Biochemist: The target is a FadR family transcriptional regulator from Micrococcales: MRHNGEVPQLPQTEPEAGVPSRLRNAVFQAVADEGKAALVERRLSVAINRGVLQAGERLPPESELAKSLGVSPVTVREALVLLRQRGLVTTKRGRGGGSFVTAGADPASHAADELASTSRTALRDLAAHYFAVTAGCLELAASRAAPSEVDAIRSRLTAFGGNLTPNTDGQVVQPTPAQWRHVADDVVVELCALGQSVRLTKEQMRVQSEVSPLLGLLAVDSSEREVQRGEILKLVDEVERGDVAGARETLRSTMLDVVGRLEEKRRLLTEQ

The starting minibinder is: MSIEEKAEKLVEELKKRGPADKISGRISEEKLLEFAERAIRNFMDDDDFSSFISFFLSFSPSVLTALFNLLN

Structure prediction before any mutation:
Amino acid sequence: MRHNGEVPQLPQTEPEAGVPSRLRNAVFQAVADEGKAALVERRLSVAINRGVLQAGERLPPESELAKSLGVSPVTVREALVLLRQRGLVTTKRGRGGGSFVTAGADPASHAADELASTSRTALRDLAAHYFAVTAGCLELAASRAAPSEVDAIRSRLTAFGGNLTPNTDGQVVQPTPAQWRHVADDVVVELCALGQSVRLTKEQMRVQSEVSPLLGLLAVDSSEREVQRGEILKLVDEVERGDVAGARETLRSTMLDVVGRLEEKRRLLTEQ
Amino acid sequence: MSIEEKAEKLVEELKKRGPADKISGRISEEKLLEFAERAIRNFMDDDDFSSFISFFLSFSPSVLTALFNLLN
């Protein structure tokens, strides 16, 4: 809801002694660094990338989206323009029309675009945030979880991978990168929840949603997915046996490798 | 919306997932509402219920069970 009243301009007073101008400026800064439309676009992009909004799915009408998202219909329209420019949404006219998740949507291509637009410094900062929060969760889990709780998590991961070996028919059904990232994210969240910290688990889920699409860029073929699976199984093993220092070191080593590989991929994407 | 209304909406959406949502099929309506209220209080940022519900419903049944255990 917009408010269009004029407000009388009051005289400005000098800042009080002892309060830094930077601190005062932070209090009175505009709230959003990017427009509300960009925020909505990012949330819907994440939902599409995670499979909550599936390829070919019809989005709710703009008025319903605006109500659900807590923004104006104009903001929703602007967000939909951004999504169409990125190829994530299409518009169909006429009876049965509306906005649809693109039938052949390629989340990997959009994750690559996000990587290319991310500065090297921002990438390293995101990885540091992910490491700090996730390591904290896993260290608590290694200290607190019963082995049987961890074994249940291992069984989910093993059952998912059990179809990766040829059966007697010689057929191997490969997961998509998205299917793999969904399972991998779930396993890490389940491990982190065993640390019994609601605050850390909340932060882990938040930062993981930012990192996961990038990890998907490093899991395009089956050999890459098996590397990631092996790293997660090692974390599971370390948590199960209470190896706090081992879990932290495995995650640290994993994230250093991830950052190095993403920086190389970013360089290749931006050399033109 | 009040927190009670948000919790009722979340439970309604969890039930729409059907048998795949083992939490909604295994516990009483009262406990499911209590879980939903705790999830909202602990995991939702401010008044952004629409983002929260989309995010929360993206989790598999095993993650939802882990979160149920975490909040109890």
């Amino acid at each position: 809801m917009r408010h269009n009243g004029e407000v009388p301009q009051l005289p400005q007073t000098e800042p009080e002694a002892g309060v830094p101008s930077r601190l005062r400026n932070a209090v009175f800064q505009a709230v959003a660094d990017e427009g509300k439309a960009a925020l909505v676009e990012r949330r819907l992009s994440v939902a599409i990338n995670r499979g909550v909004l599936q390829a070919g799915e019809r989005l709710p009408p703009e008025s319903e989206l605006a109500k659900s998202l807590g923004v104006s219909p104009v903001t929703v329209r602007e967000a939909l323009v951004l999504l169409r420019q990125r190829g994530l949404v299409t518009t169909k006219r006429g009876r049965g029309g509306g906005s649809f998740v693109t039938a052949g949507a390629d989340p990997a291509s959009h994750a690559a675009d996000e990587l290319a637009s991310t500065s090297r410094t921002a990438l390293r900062d995101l990885a540091a945030h992910y490491f700090a929060v996730t390591a904290g969760c896993l260290e608590l889990a290694a200290s607190r979880a019963a082995p049987s709780e961890v074994d249940a998590i291992r069984s989910r991961l093993t059952a998912f991978g059990g179809n990766l070996t040829p059966n007697t028919d010689g057929q191997v059904v490969q997961p998509t990168p998205a299917q793999w990232r969904h399972v991998a994210d779930d396993v890490v969240v389940e491990l982190c929840a065993l640390g019994q910290s609601v605050r850390l688990t909340k932060e882990q889920m938040r930062v993981q949603s930012e990192v996961s699409p990038l990890l998907g860029l490093l899991a395009v073929d089956s050999s890459e997915r098996e590397v990631q699976r092996g790293e997660i199984l090692k974390l599971v093993d370390e948590v199960e046996r209470g190896d706090v220092a081992g879990a932290r070191e495995t995650l640290r080593s994993t994230m250093l490798d991830v950052v190095g590989r993403l920086e190389e991929k970013r360089r290749l994407l931006t050399e033109q | 919306m009040s927190i009670e209304e948000k919790a009722e909406k979340l439970v309604e959406e969890l039930k729409k997932r059907g048998p795949a949502d083992k939490i909604s099929g295994r516990i009483s309506e009262e406990k499911l509402l209590e879980f939903a209220e705790r999830a909202i209080r602990n995991f939702m940022d401010d008044d952004d219920f629409s983002s929260f519900i989309s995010f929360f419903l993206s989790f598999s049944p095993s993650v939802l069970t882990a979160l149920f255990n975490l909040l109890n």

Structural biologist: All structures and binding outcomes here are predictions, with no affinity measurements behind them.

Biochemist: What does F43Y/A66N do? In the binder, F43 on helix 2 packs against the target's V198, K202 and M205, and A66 on helix 4 against its E190.

Structural biologist: It brings a large predicted loss, with no reliable pose. Both changes add polar groups at packing sites, which may be costly to bury, but either could be responsible.

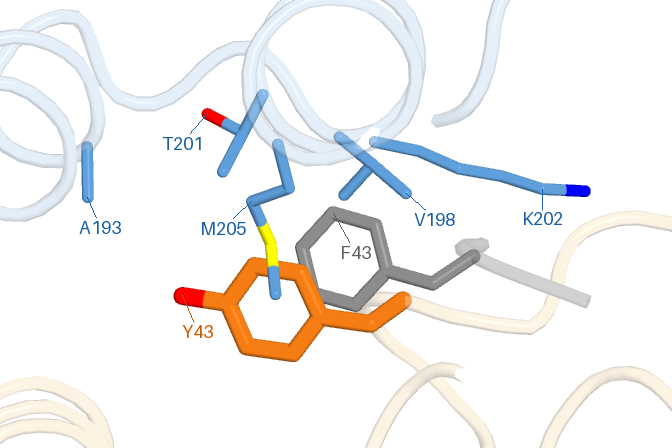
F43Y by target V198, K202 and M205, with the old side chain gray, the new one orange and target residues blue. Dashes in these pictures mark polar contacts in a single prediction; the description keeps to bonds found in a majority of the models.

Biochemist: And F43W/N69R? That enlarges the same ring and replaces an asparagine with no steady target contact.

Structural biologist: The calculation strongly disfavors it. No trustworthy placement emerges, so I cannot separate the bulkier ring from the added charge.

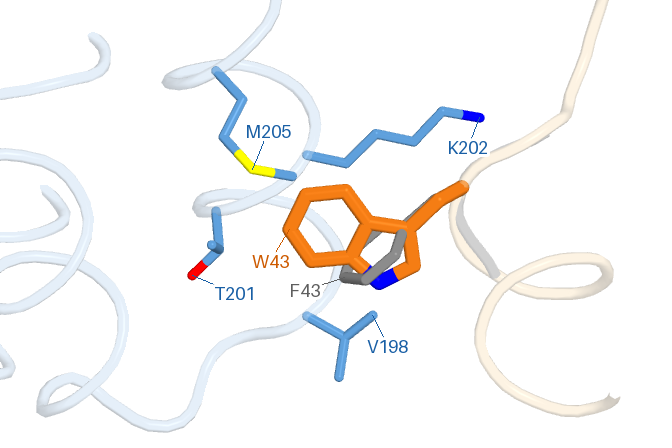
F43W laid onto the parent's pose, near target V198, T201, K202 and M205.

Biochemist: Suppose the pair is R38N/F43W, where the binder's R38 has no stable hold on the target?

Structural biologist: Computed binding goes down. W43 keeps the phenylalanine's partners and adds hydrogen bonds involving the target's V198 and R206, while binder D47 gains a salt bridge to R206. N38 stays uninvolved. These contacts don't explain the loss.

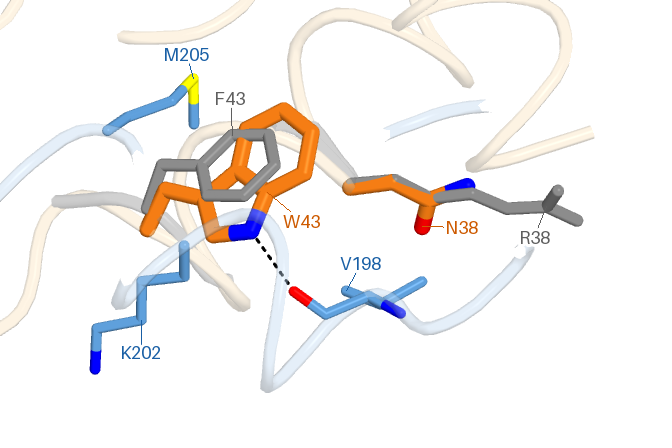
R38N/F43W, with target V198, K202 and M205.

Biochemist: What about L70I/N72T? The binder's L70, on helix 4, rests against target Q196, V198 and T201, while its terminal N72 is free.

Structural biologist: That is predicted to impair binding, so the starting design remains the parent. I70 keeps the same partners, T72 finds none, and binder D47 again pairs with target R206. Isoleucine's branching near the backbone may suit the helix less well, though that change isn't isolated.

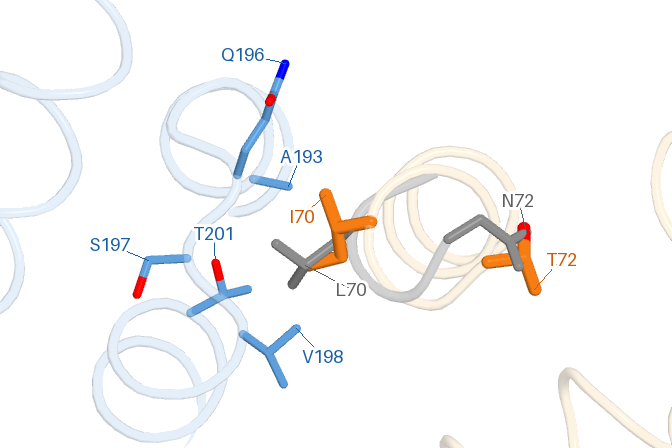
L70I/N72T, with target Q196, V198 and T201.

Biochemist: How does L67F/L70F fare? Binder L67 lies one turn from L70 and touches the target's M205.

Structural biologist: It is a large predicted loss, without a dependable pose. Both positions stay hydrophobic, so perhaps the rings are too bulky for the space.

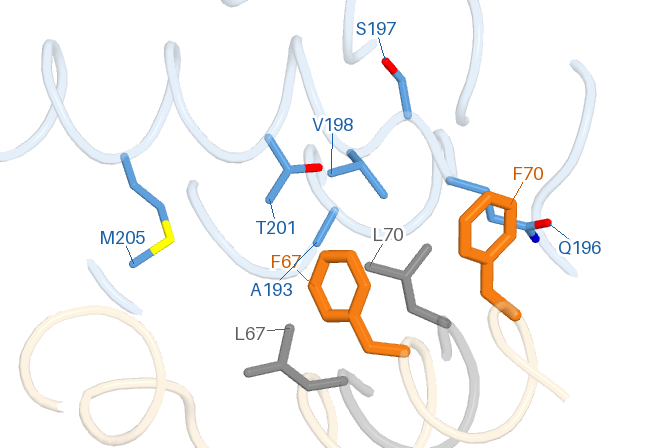
L67F/L70F, with target Q196, V198, T201 and M205.

Biochemist: And D48E/S58N? The binder's loop residue D48 forms a salt bridge with target R43, and S58, on helix 3, grazes target R50, V52 and H182.

Structural biologist: Computed binding is essentially unchanged, and the parent stays. E48 leaves R43 for the target's L69, N58 packs against its V52, and binder D47 pairs with R206. The new contacts may offset the lost bridge.

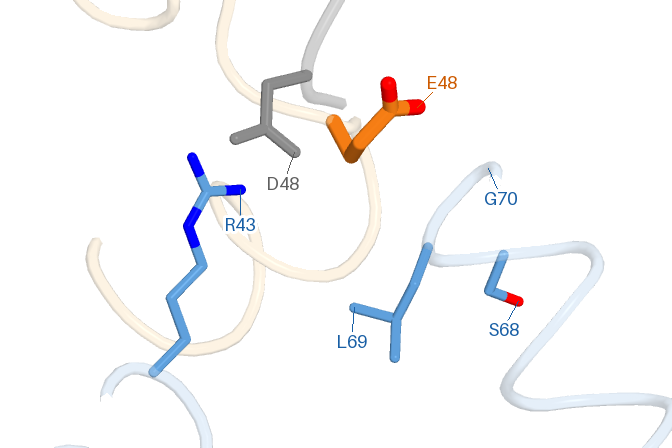
D48E, with target R43 and L69.

Biochemist: What comes of N42D/F43W/F59L/N72T? Besides F43 and the free N72, this alters binder N42, against target V198, and loop residue F59, against target M205.

Structural biologist: The calculation favors it, and it becomes the parent. W43 covers the target's V198, T201, K202 and M205, with a backbone hydrogen bond to K202. D42 and L59 make only glancing contact, T72 makes none, and binder V63 loses target E190. The broad indole may suit this largely nonpolar patch, but F43W also appears in two losing designs, so any benefit would depend on its context.

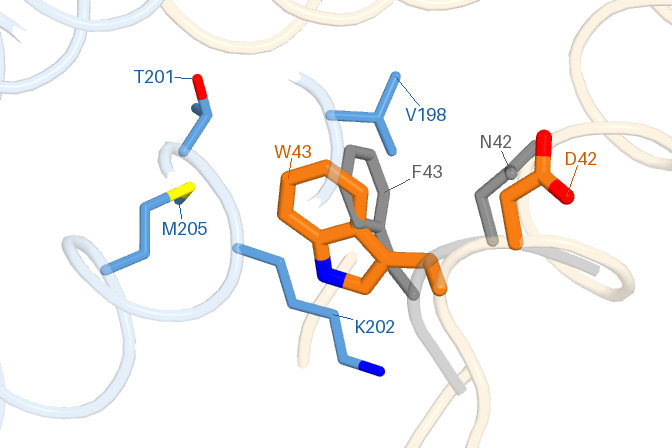
N42D/F43W, with target V198, T201, K202 and M205.

Biochemist: From there, what about D47N/L59D? Binder D47 has no steady partner in this parent, and L59 brushes target M205.

Structural biologist: Computed binding drops sharply, and the pose is uncertain. Aspartate beside methionine is plausibly a poor match, and removing D47's charge could also matter.

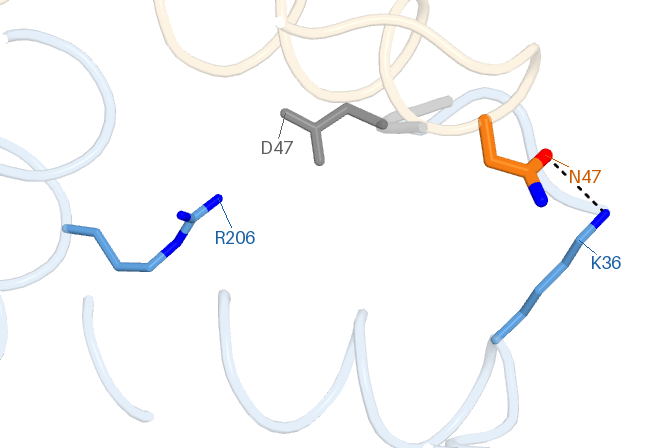
D47N, with target K36 and R206.

Biochemist: And D48Y/S51T/L70Y/L71Y? The binder's D48 and S51 hold target R43 by a salt bridge and a hydrogen bond. L70 covers target Q196, V198 and T201, and L71 also meets V198.

Structural biologist: The set is heavily disfavored by the calculation, with no credible pose. It may disturb polar pairing and crowd the leucine patch at once.

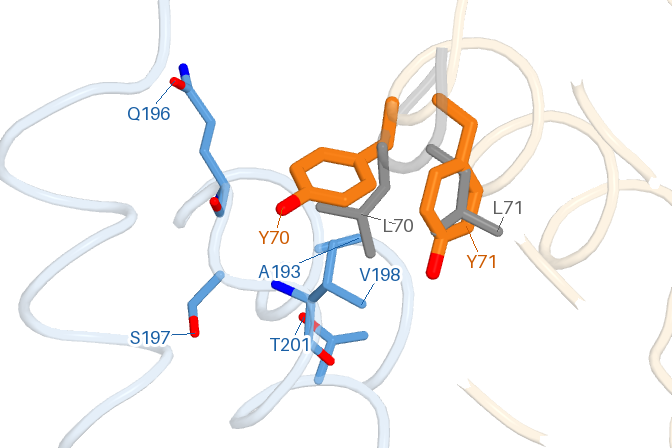
L70Y/L71Y laid onto the parent's pose, near target Q196, V198 and T201.

Biochemist: What happens with P19L/D45N? Both sit in binder loops. P19 has no steady target contact, while D45 forms salt bridges with target K202 and R206.

Structural biologist: This is predicted to improve binding, and both changes carry forward. Neither new residue holds the target, but binder D47 now pairs with K202 and L59 packs on M205. Binder W43, L67 and S50 lose contacts with target V198, M205 and S68, respectively. D47 may compensate for D45, though the net gain has no clear explanation.

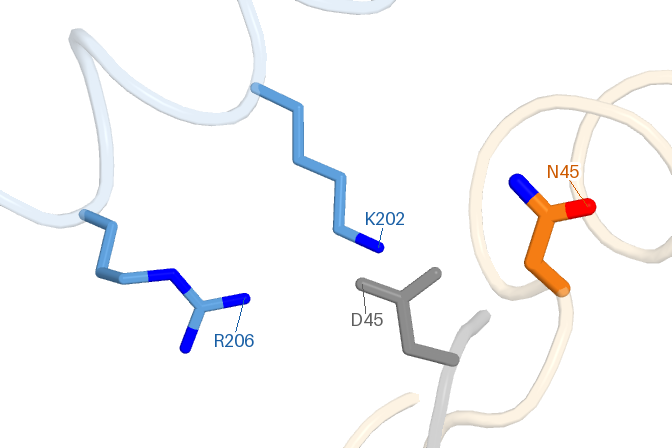
D45N, with target K202 and R206.

Biochemist: And S24K/E29D, in a binder loop and helix 2? Neither original residue engages the target.

Structural biologist: Computed binding goes up, making this the parent. The replacements don't engage it either. Binder L70 adds target S197, while L59 loosens from M205. The effect may be indirect, through the binder's shape or charge.

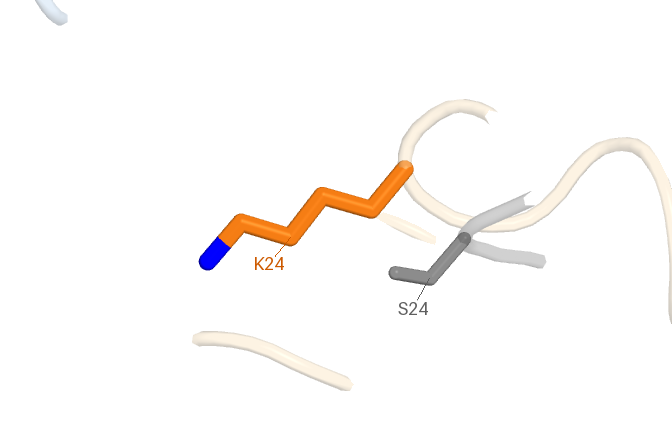
S24K, with no target residue close enough to draw.

Biochemist: What of D47E/L67R? Binder D47 now bridges to target K202, and L67 just reaches target T201.

Structural biologist: The predicted loss is large, and no pose is reliable. The longer acid might misalign the bridge, or arginine might put charge where a nonpolar side chain fits better.

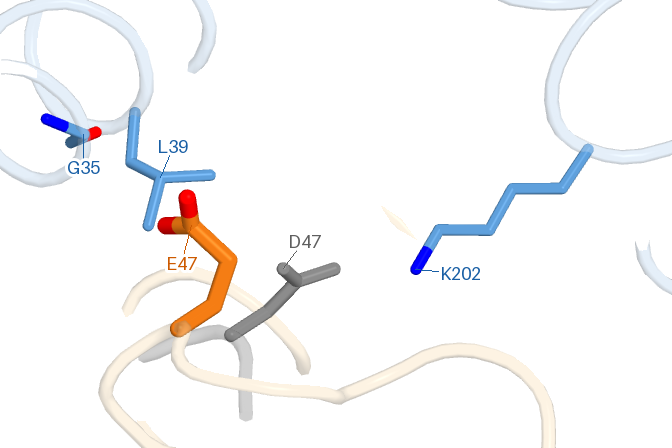
D47E laid onto the parent's pose, near target L39 and K202.

Biochemist: How about S54L/S58N/V63P/L71Y? Binder S54 hydrogen-bonds to target R43, and S58 skims target V46 and R50. Binder V63 packs on target D186, and L71 on V198.

Structural biologist: It is predicted to impair binding severely, leaving no convincing placement. Leucine lacks serine's hydroxyl and proline could distort helix 4, but neither is isolated.

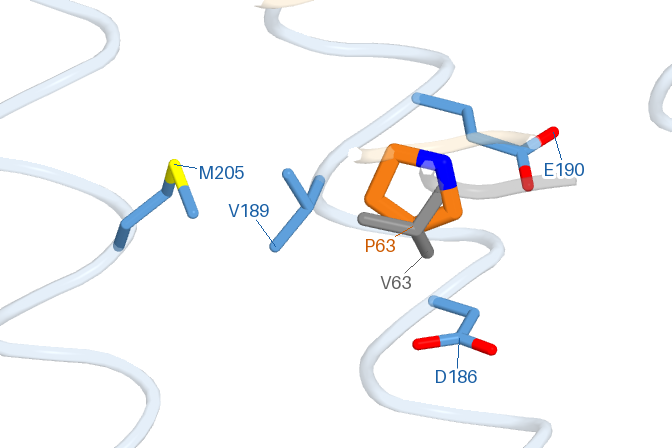
V63P, with target D186, V189, E190 and M205.

Biochemist: And G25P/I40V, in a binder loop and helix 2, both without lasting target contacts?

Structural biologist: The calculation is about neutral, so the parent is kept. Neither replacement picks up a partner, which may be why they are tolerated.

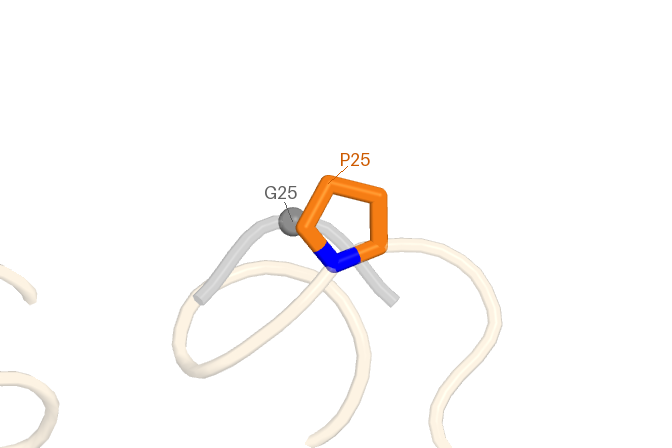
G25P, with no target residue close enough to draw.

Biochemist: What does D48A/L70F do? Binder D48 no longer has a steady partner, while L70 spans target Q196, S197, V198 and T201.

Structural biologist: Computed binding falls steeply, with no well-defined pose. Every design with an aromatic residue at binder position 70 fares this way, suggesting limited room, although each carries other changes.

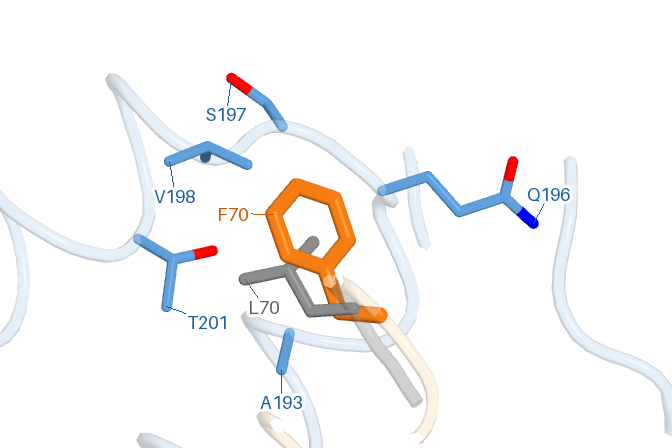
L70F laid onto the parent's pose, near target Q196, S197, V198 and T201.

Biochemist: Which design is best overall?

Structural biologist: The one combining N42D/F43W/F59L/N72T, P19L/D45N and S24K/E29D. It shows a large predicted gain over the start, with a confidently modelled interface: MSIEEKAEKLVEELKKRGLADKIKGRISDEKLLEFAERAIRDWMNDDDFSSFISFFLSLSPSVLTALFNLLT

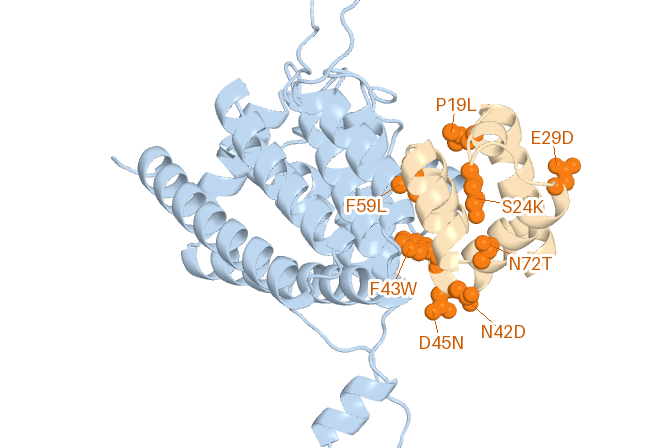
The final complex, with the target pale blue, the binder pale orange and changed side chains as orange spheres.

Biochemist: What does this target want from a binder?

Structural biologist: The predictions favor a nonpolar core: binder W43 against the target's T201, K202 and M205, F55 against M205, L70 across Q196 to V198 and T201, and L71 against V198. Around it, they favor an acid at binder position 47 for target K202, and serines at 54, 60 and 62 to hydrogen-bond with target R43, D186 and E190. The binder's compact V63 and A66 sit against D186 and E190.

They disfavor designs with aromatics at binder positions 67, 70 or 71, charges at 59 or 67, or proline at 63. Since changes always come in groups, each of those warnings is an inference.